A phenylalanine lies exposed on a β-sheet, with a second one beside it and charged side chains around the rim. This is the site on our target, an RRM domain-containing protein from the root-knot nematode Meloidogyne, and the binder is a nanobody.

Target: MVTPGRIIFIGNIPYNTSRKELADVCANYGTVVDVRIVPSLPDSDRPTVGFAEFQDQKGAENAIRNMNDFDMNGHLLIVKRIGN

Starting nanobody: QVQLVESGGRLVQTGGSLRLSCAASGDTSYILFMGWFRQAPGKEREFVAAIFVSDGSAYYADSVAGRFTISRDNAKNTVALQMNSLKPEDTAIYYCAAFTKPEGLPFGDYWGQGTQVTVSS

A model of the two together, with the target as the first chain:
């Protein structure tokens, strides 16, 4: 069972964003367990989506409140809670 | 293991409408969201729309917002993409995708084989 509130969806991720870069941004808000960017290849000129798992709900809630509209290479990130 | 089968792609005229469908089967209990991506010839696959399993809310790429609507039928494990006001730029193979997070395991992703949408001018 996925623990509610620890996973976030992230939209409008710029092309050429690496998993490491996204994880580093997320780490400002809490301890990051896992990150995925979809599609996994960083090569398009179109923004994509991904998601992150935090160690606890507080990290995910911090990201939802404070990472939404974060300017990543000219793209304002969209952050949404998954699960709850 | 999740299997996805898309249907509904065909040739339509500019300004037309089309509805795509995706049926999911297998172990669907860990799906967090399902969505549609598309790939035009010579380009990389791009995000189109997502629907979240938990609350049924949706998120759209800017290029399709207001023209496309994603929906889900939980009882049938199907997701649909209603495409209105189609443009030649929407021509692509459309892929259904499902994204999973089993407890204690990495994120997983599953993809259909794609369905061709062609919008003529």
């Amino acid at each position: 069972m996925v623990t509610p509130g620890r996973i976030i969806f992230i939209g409008n991720i710029p092309y050429n964003t690496s998993r490491k870069e996204l994880a580093d941004v997320c780490a400002n808000y809490g301890t990051v367990v896992d990150v995925r960017i979809v599609p996994s290849l960083p090569d398009s000129d179109r923004p994509t989506v991904g998601f992150a798992e935090f160690q606890d709900q507080k990290g995910a809630e911090n990201a939802i409140r404070n990472m939404n509209d974060f300017d990543m290479n000219g793209h304002l990130l969209i952050v949404k809670r998954i699960g709850n | 293991q999740v299997q996805l089968v898309e249907s509904g792609g065909r040739l339509v005229q500019t300004g037309g409408s089309l509805r795509l469908s995706c049926a999911a089967s297998g172990d669907t209990s860990y799906i967090l969201f399902m969505g549609w991506f598309r790939q035009a010839p010579g380009k990389e696959r791009e995000f189109v729309a997502a629907i979240f399993v938990s609350d049924g809310s949706a998120y759209y790429a800017d290029s399709v917002a207001g023209r496309f609507t994603i929906s889900r039928d939980n009882a049938k494990n199907t997701v649909a993409l209603q495409m209105n006001s189609l443009k030649p730029e929407d021509t692509a193979i459309y892929y259904c995708a499902a994204f999973t997070k089993p407890e204690g395991l990495p994120f997983g992703d599953y993809w259909g084989q794609g369905t061709q949408v062609t919008v003529s001018s």

Numbering runs sequentially along each chain, with no antibody scheme, so those phenylalanines are the target's F9 and F51. All structures and binding effects here are computed estimates, still to be confirmed by experiment. Each candidate changes the working design, our best nanobody so far, and is compared with it.

Q: Nanobody S54 hydrogen-bonds to the target's G83 backbone, Y59 covers target F9 and bonds to the N12 backbone, and F107 lies against target I7, R36 and F51. Is predicted binding increased, decreased or unchanged by S54Y, Y59L and F107M together?

A: Greatly decreased, and no reliable pose emerges. Several anchors change at once, so we cannot single one out.

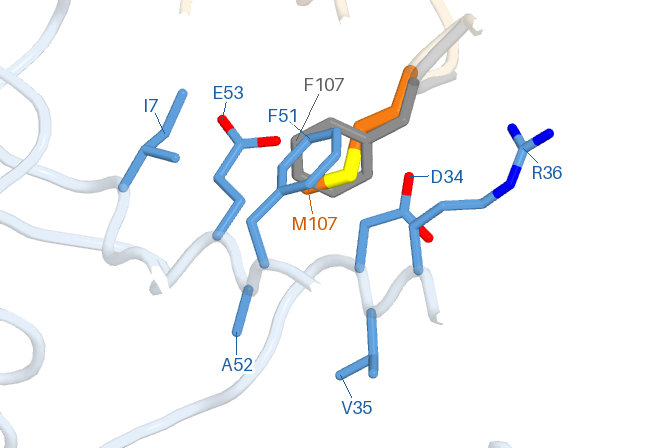
F107M near target I7, R36 and F51, with the old side chain gray, the new one orange and target residues blue. These views use one predicted model apiece and draw its polar contacts as dashes; the description keeps to bonds found in a majority of the models.

Q: In CDR2, F52 rests on target F9 and K80. Could F52L weaken the interaction?

A: Yes, it is predicted to. Leucine keeps F9 but trades K80 for I82, so in this setting it may fill the space less well.

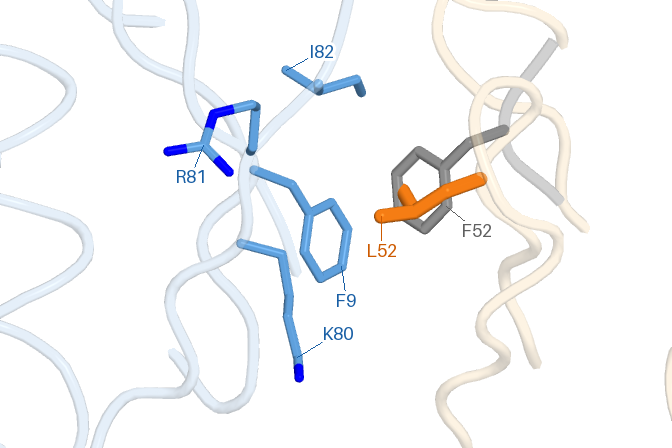
F52L beside target F9, K80 and I82.

Q: S57 in CDR2 grazes target K80, while A58 and CDR3's T100 make no lasting contact. Do S57D, A58T and T100V improve binding, or are they a liability?

A: They improve predicted binding, and all three enter the working design. D57 forms a salt bridge with K80, T58 brushes that lysine, and V100 stays clear of the target. The charge pair is the likeliest reason, though it is not tested alone.

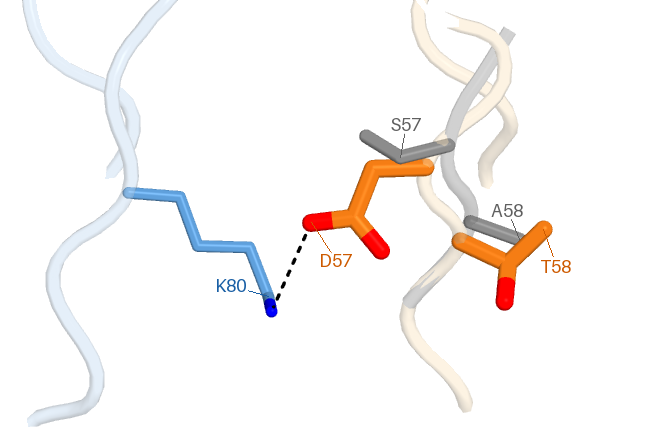
S57D and A58T beside target K80.

Q: Return to F52, against target F9 and K80. Does F52Y improve complementarity?

A: No, predicted binding worsens sharply. Tyrosine touches the same residues, so the contacts don't explain it. Perhaps its hydroxyl is enclosed without a hydrogen-bond partner.

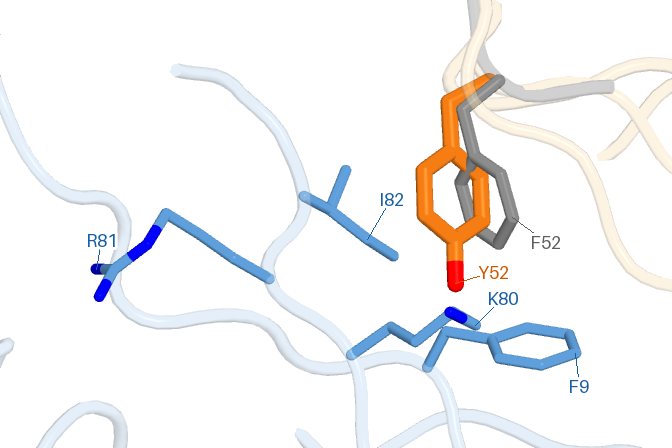
F52Y beside target F9 and K80.

Q: CDR1's F33 presses on both target phenylalanines, F9 and F51. Weaker or stronger with F33A?

A: Stronger, by prediction, and we keep it. Alanine touches only F51. The ring may have crowded this spot, and removing it could let its neighbors settle against the sheet.

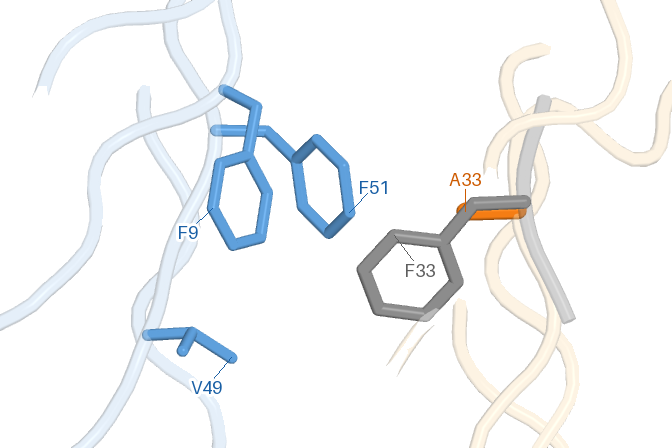
F33A facing target F9 and F51.

Q: Y30 skims target M1, F52 sits on target F9 and K80, and D55 has no regular partner. Tighter or looser after Y30P, F52A and D55L?

A: Much looser in the model. P30 loses contact, A52 reaches only I82, and L55 meets R81. Nanobody S54 switches its hydrogen bond from G83 to N84, and the D57 salt bridge disappears. CDR2 seems to lose its seating.

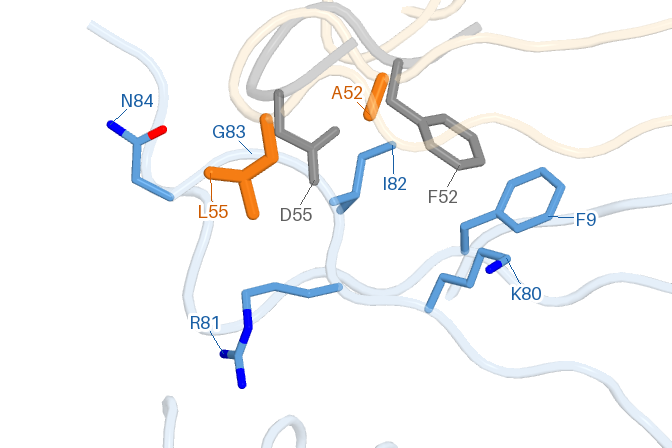
F52A and D55L near target F9, K80, R81 and I82.

Q: CDR3's F107 nestles among target I7, D34, V35, R36, F51, A52 and E53, with a backbone hydrogen bond to D34. How would you classify predicted binding after F107Y: increased, decreased or unchanged?

A: Steeply decreased, with no trustworthy pose. Only a hydroxyl is added, which suggests a snug pocket with no place for a polar tip.

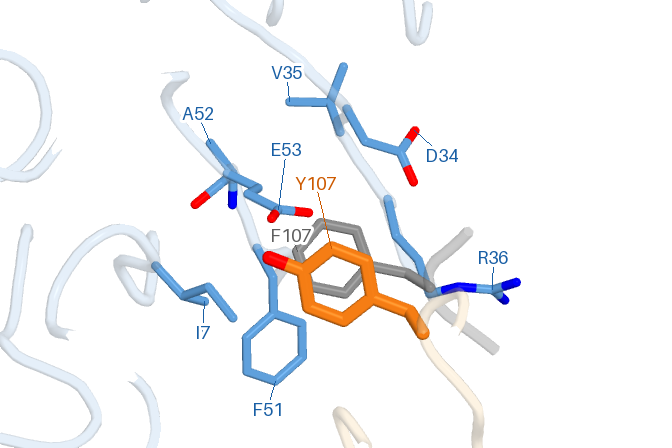
F107Y among target I7, D34, R36, F51 and E53.

Q: CDR1's L32 contacts target T3, I7 and I82, and CDR3's D109 pairs with target R36. Could L32P with D109E weaken the interaction?

A: Yes, weakening is predicted. E109 keeps the salt bridge, but P32 loses I7. Nanobody Y59 also leaves V49 and K80, and F107 loses its backbone bond. Either proline's rigidity or the longer acid could be shifting the fit.

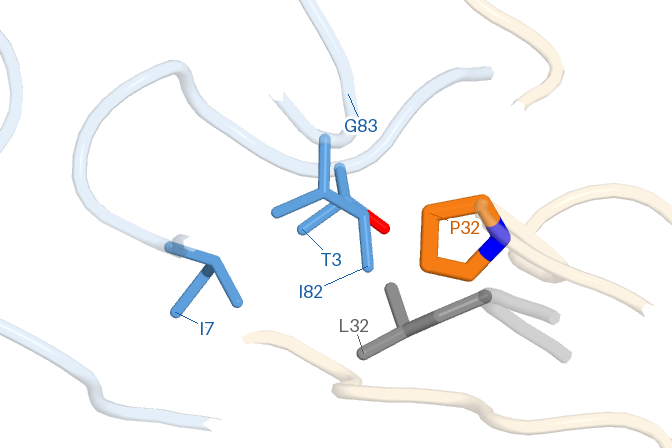
L32P near target T3, I7 and I82.

Q: L32 lies on target T3, I7 and I82, while F52 and Y59 share target F9 and K80. Are L32M, F52D and Y59H an improvement or a liability?

A: A predicted liability. M32 swaps T3 for F51, D52 leaves F9 for I82 and a bond to the G83 backbone, and H59 retains only F9 and I78. Thinner hydrophobic cover over F9 and the lost bond to N12 are plausible costs.

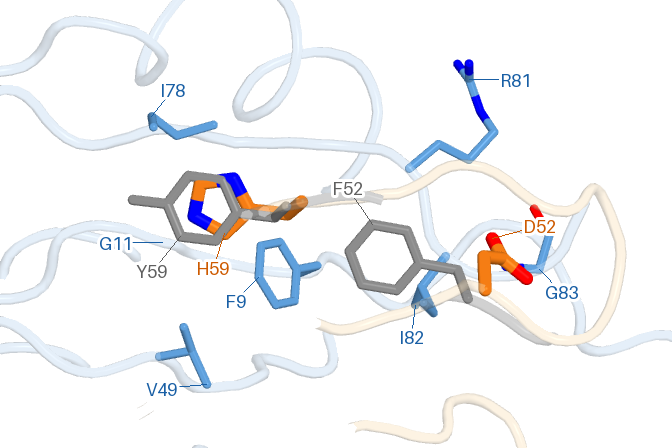
Y59H and F52D near target F9, I78, I82 and G83.

Q: L32 touches target I7 and I82, and F107 fills the pocket by target F51. Do L32K and F107Y improve complementarity?

A: No, modelled binding is far worse. K32 lies against I82 and G83, Y107 holds only R36 and F51, and nanobody K101 approaches the like-charged target R6. F107Y alone is already costly, so the lysine's share is unclear.

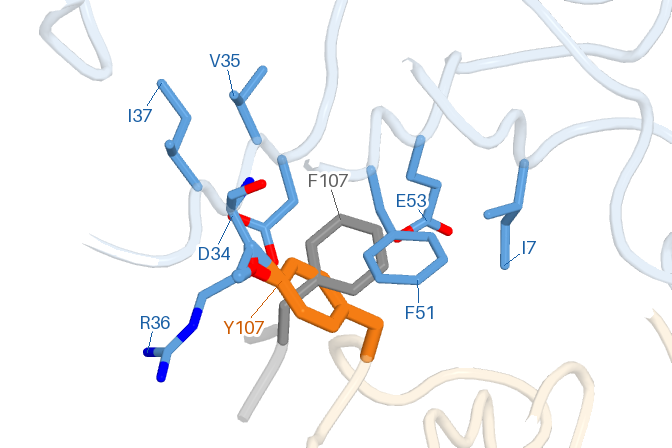
F107Y beside target I7, R36 and F51.

Q: S29 and Y30 in CDR1 just reach target M1, and CDR3's F99 leans on target V38 and F51. Weaker or stronger with S29G, Y30I and F99I?

A: Neither; the prediction is about level, and the working design stays. G29 still grazes M1, I30 does not, and I99 keeps both partners. A branched hydrophobe appears able to stand in for this ring.

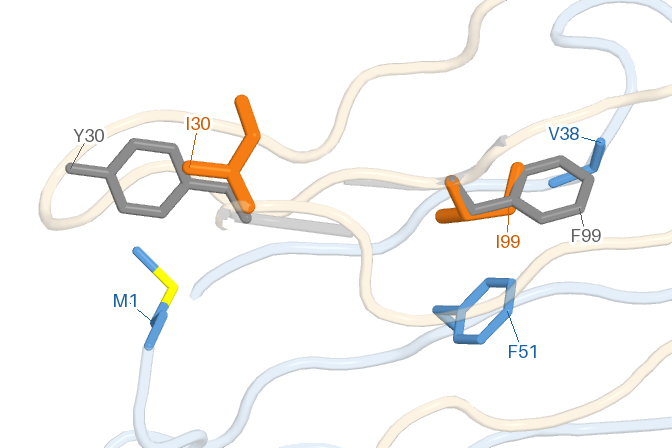
F99I and Y30I with target M1, V38 and F51.

Q: F52 covers target F9 and K80, and D109 offsets the charge of target R36. Tighter or looser after F52R and D109L?

A: Far looser, as computed, and the pose becomes uncertain. Arginine would bring positive charge near K80, while leucine cannot form the salt bridge. Either could hurt.

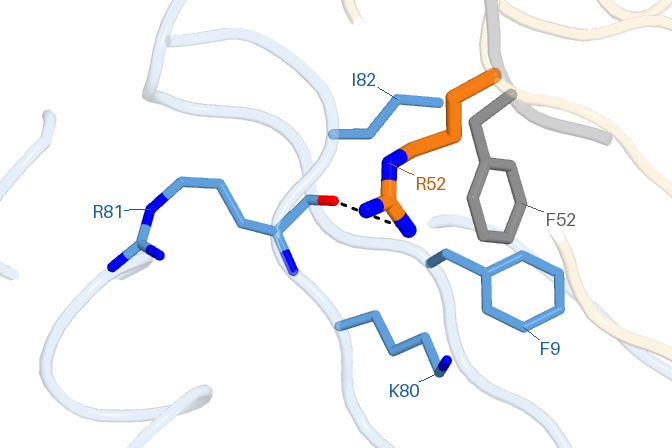
F52R near target F9 and K80.

Q: F99 meets target V38 and F51, and F107 meets target F51 and its surrounding pocket. With F99I and F107Y, is predicted binding increased, decreased or unchanged?

A: Heavily decreased, without a dependable pose. F99I was tolerated in an earlier combination and F107Y is damaging alone, so suspicion falls on the tyrosine.

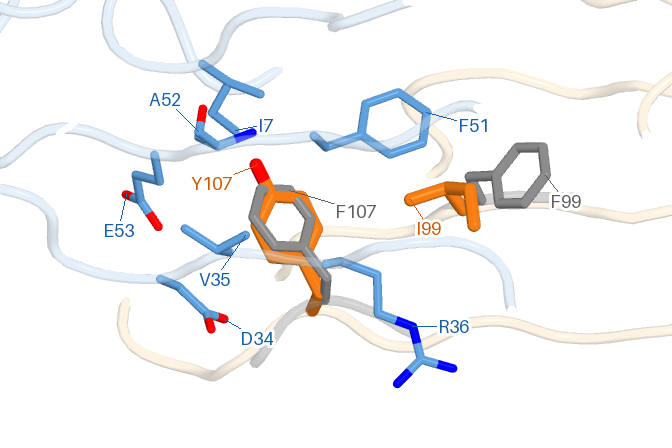
F107Y and F99I near target I7, R36 and F51.

Q: CDR3's P106 hardly reaches target D34. Could P106K weaken the interaction?

A: Yes, the model expects so. Lysine lies against D34 but forms no salt bridge. Proline may be valuable for shaping the loop that presents F107.

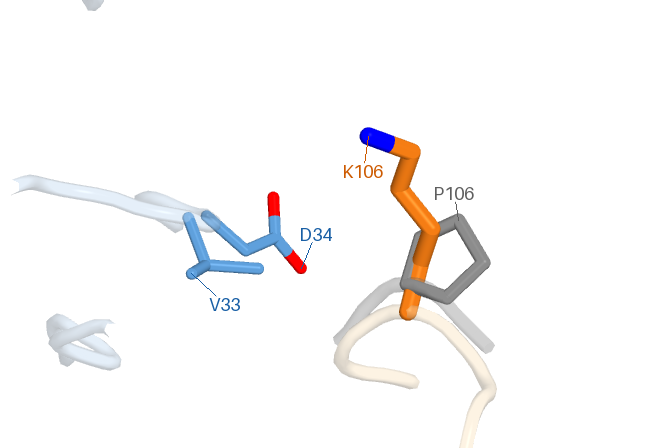
P106K beside target V33 and D34.

Q: F52 rests against target F9 and K80, and S54 bonds to the target's G83 backbone. Do F52Y and S54F help, or are they a liability?

A: A large liability in the prediction. Y52 keeps the old partners, and F54 lies on G83 and N84 without the hydrogen bond. F52Y fares badly alone, and the extra ring does not rescue it.

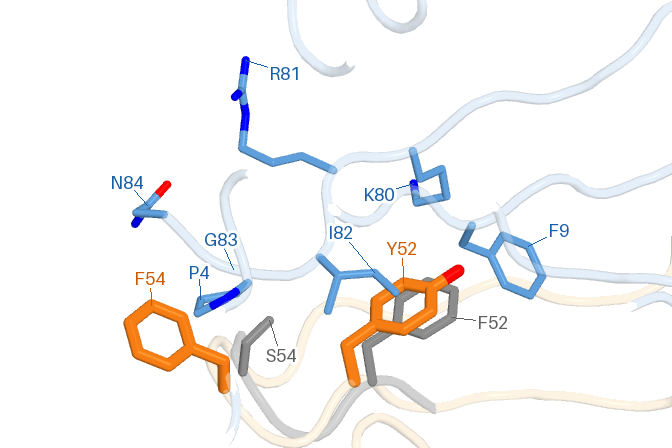
F52Y and S54F near target F9, K80, G83 and N84.

Q: Again take F52, on target F9 and K80, and S54, bonded to target G83. Do F52L and S54G improve complementarity?

A: Yes, predicted binding improves, and both join the working design. L52 holds F9 and K80, while G54 only skims G83 and N84. Nanobody V53 gains a backbone-to-backbone hydrogen bond with G83, A50 reaches F9, and D57 packs against K80.

Why does leucine fare better this time? Glycine may let the loop move closer. But S54G is never tested alone, and the working design has also gained other changes since the first F52L, including the neighboring F33A.

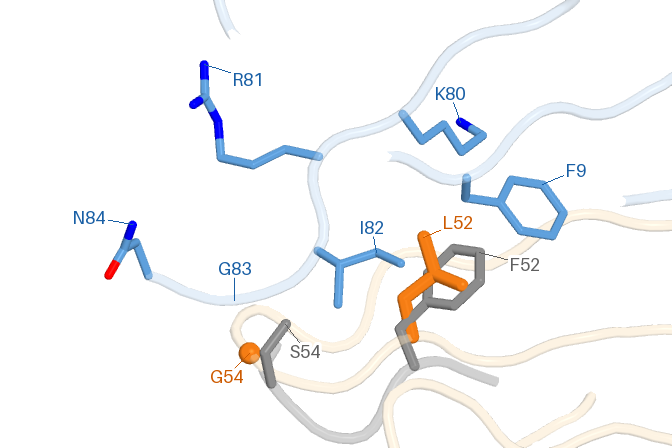
F52L and S54G near target F9, K80, G83 and N84.

Q: V53 bonds through its backbone to target G83, D57 pairs with target K80, and P106 grazes target D34. Weaker or stronger with V53F, D57Q and P106N?

A: Predicted to be weaker. F53 loses contact, Q57 touches K80 without a salt bridge, N106 meets D34, and nanobody A50 leaves F9. The lost polar links probably matter, though replacing the proline may too.

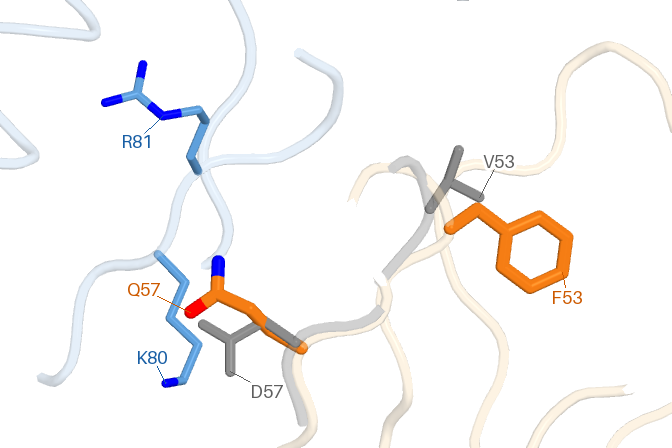
D57Q and V53F near target K80 and R81.

Q: F107 occupies the pocket lined by target I7, R36, F51 and E53. Tighter or looser after F107K?

A: Much looser by prediction. The pose shifts, and lysine scarcely touches R36. Despite the acids nearby, this pocket seems to want a nonpolar ring.

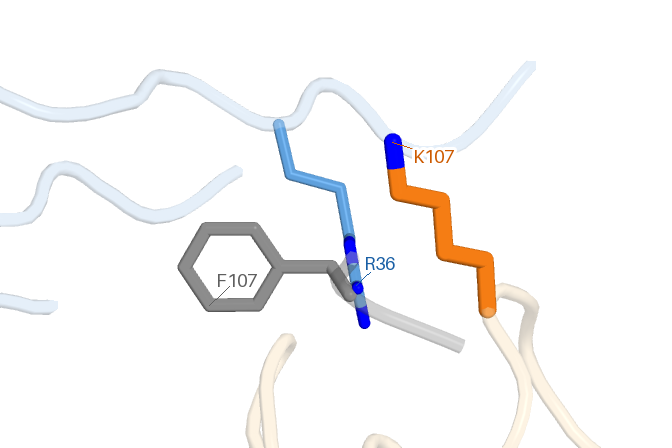
F107K near target R36, with the old binder laid onto the new pose.

The best design overall carries F33A, F52L, S54G, S57D, A58T and T100V. It is predicted to bind far better than the start, with a confidently modelled interface.

Final nanobody: QVQLVESGGRLVQTGGSLRLSCAASGDTSYILAMGWFRQAPGKEREFVAAILVGDGDTYYADSVAGRFTISRDNAKNTVALQMNSLKPEDTAIYYCAAFVKPEGLPFGDYWGQGTQVTVSS

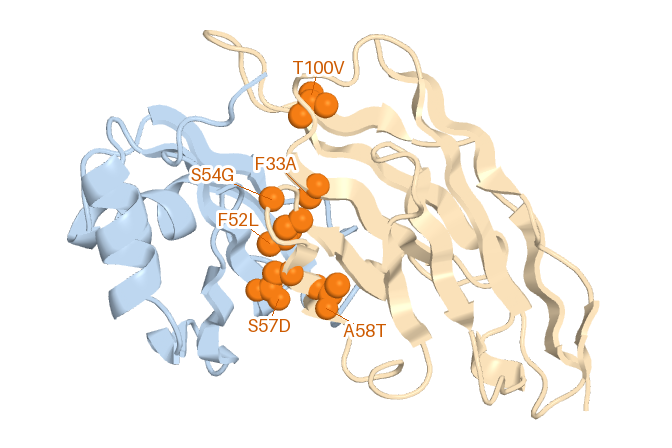
The final complex, with the target pale blue, the nanobody pale orange and side chains that differ from the start as orange spheres.

So what does this target want? The predictions favor close-fitting, nonpolar cover for its sheet. That means phenylalanine at nanobody position 107, in the pocket by target I7 and F51, and a hydrophobe at 52 over target F9, best as leucine alongside glycine at 54. A small residue suits 33, and either phenylalanine or isoleucine appears to serve at 99. L32 and Y59 are worth retaining, though they were only replaced in combinations.

At the rim, the favored design matches charges: nanobody D57 with target K80, D109 with target R36, K101 with target E53, and framework E46 with target R46. The last two pairs were never varied. Nanobody V53 and Y59 add hydrogen bonds to the target's backbone at G83 and N12.

The predictions argue against tyrosine at 52 or 107, lysine at 107 or in place of P106, and combinations that put a charge at 52 or remove the acid at 57 or 109.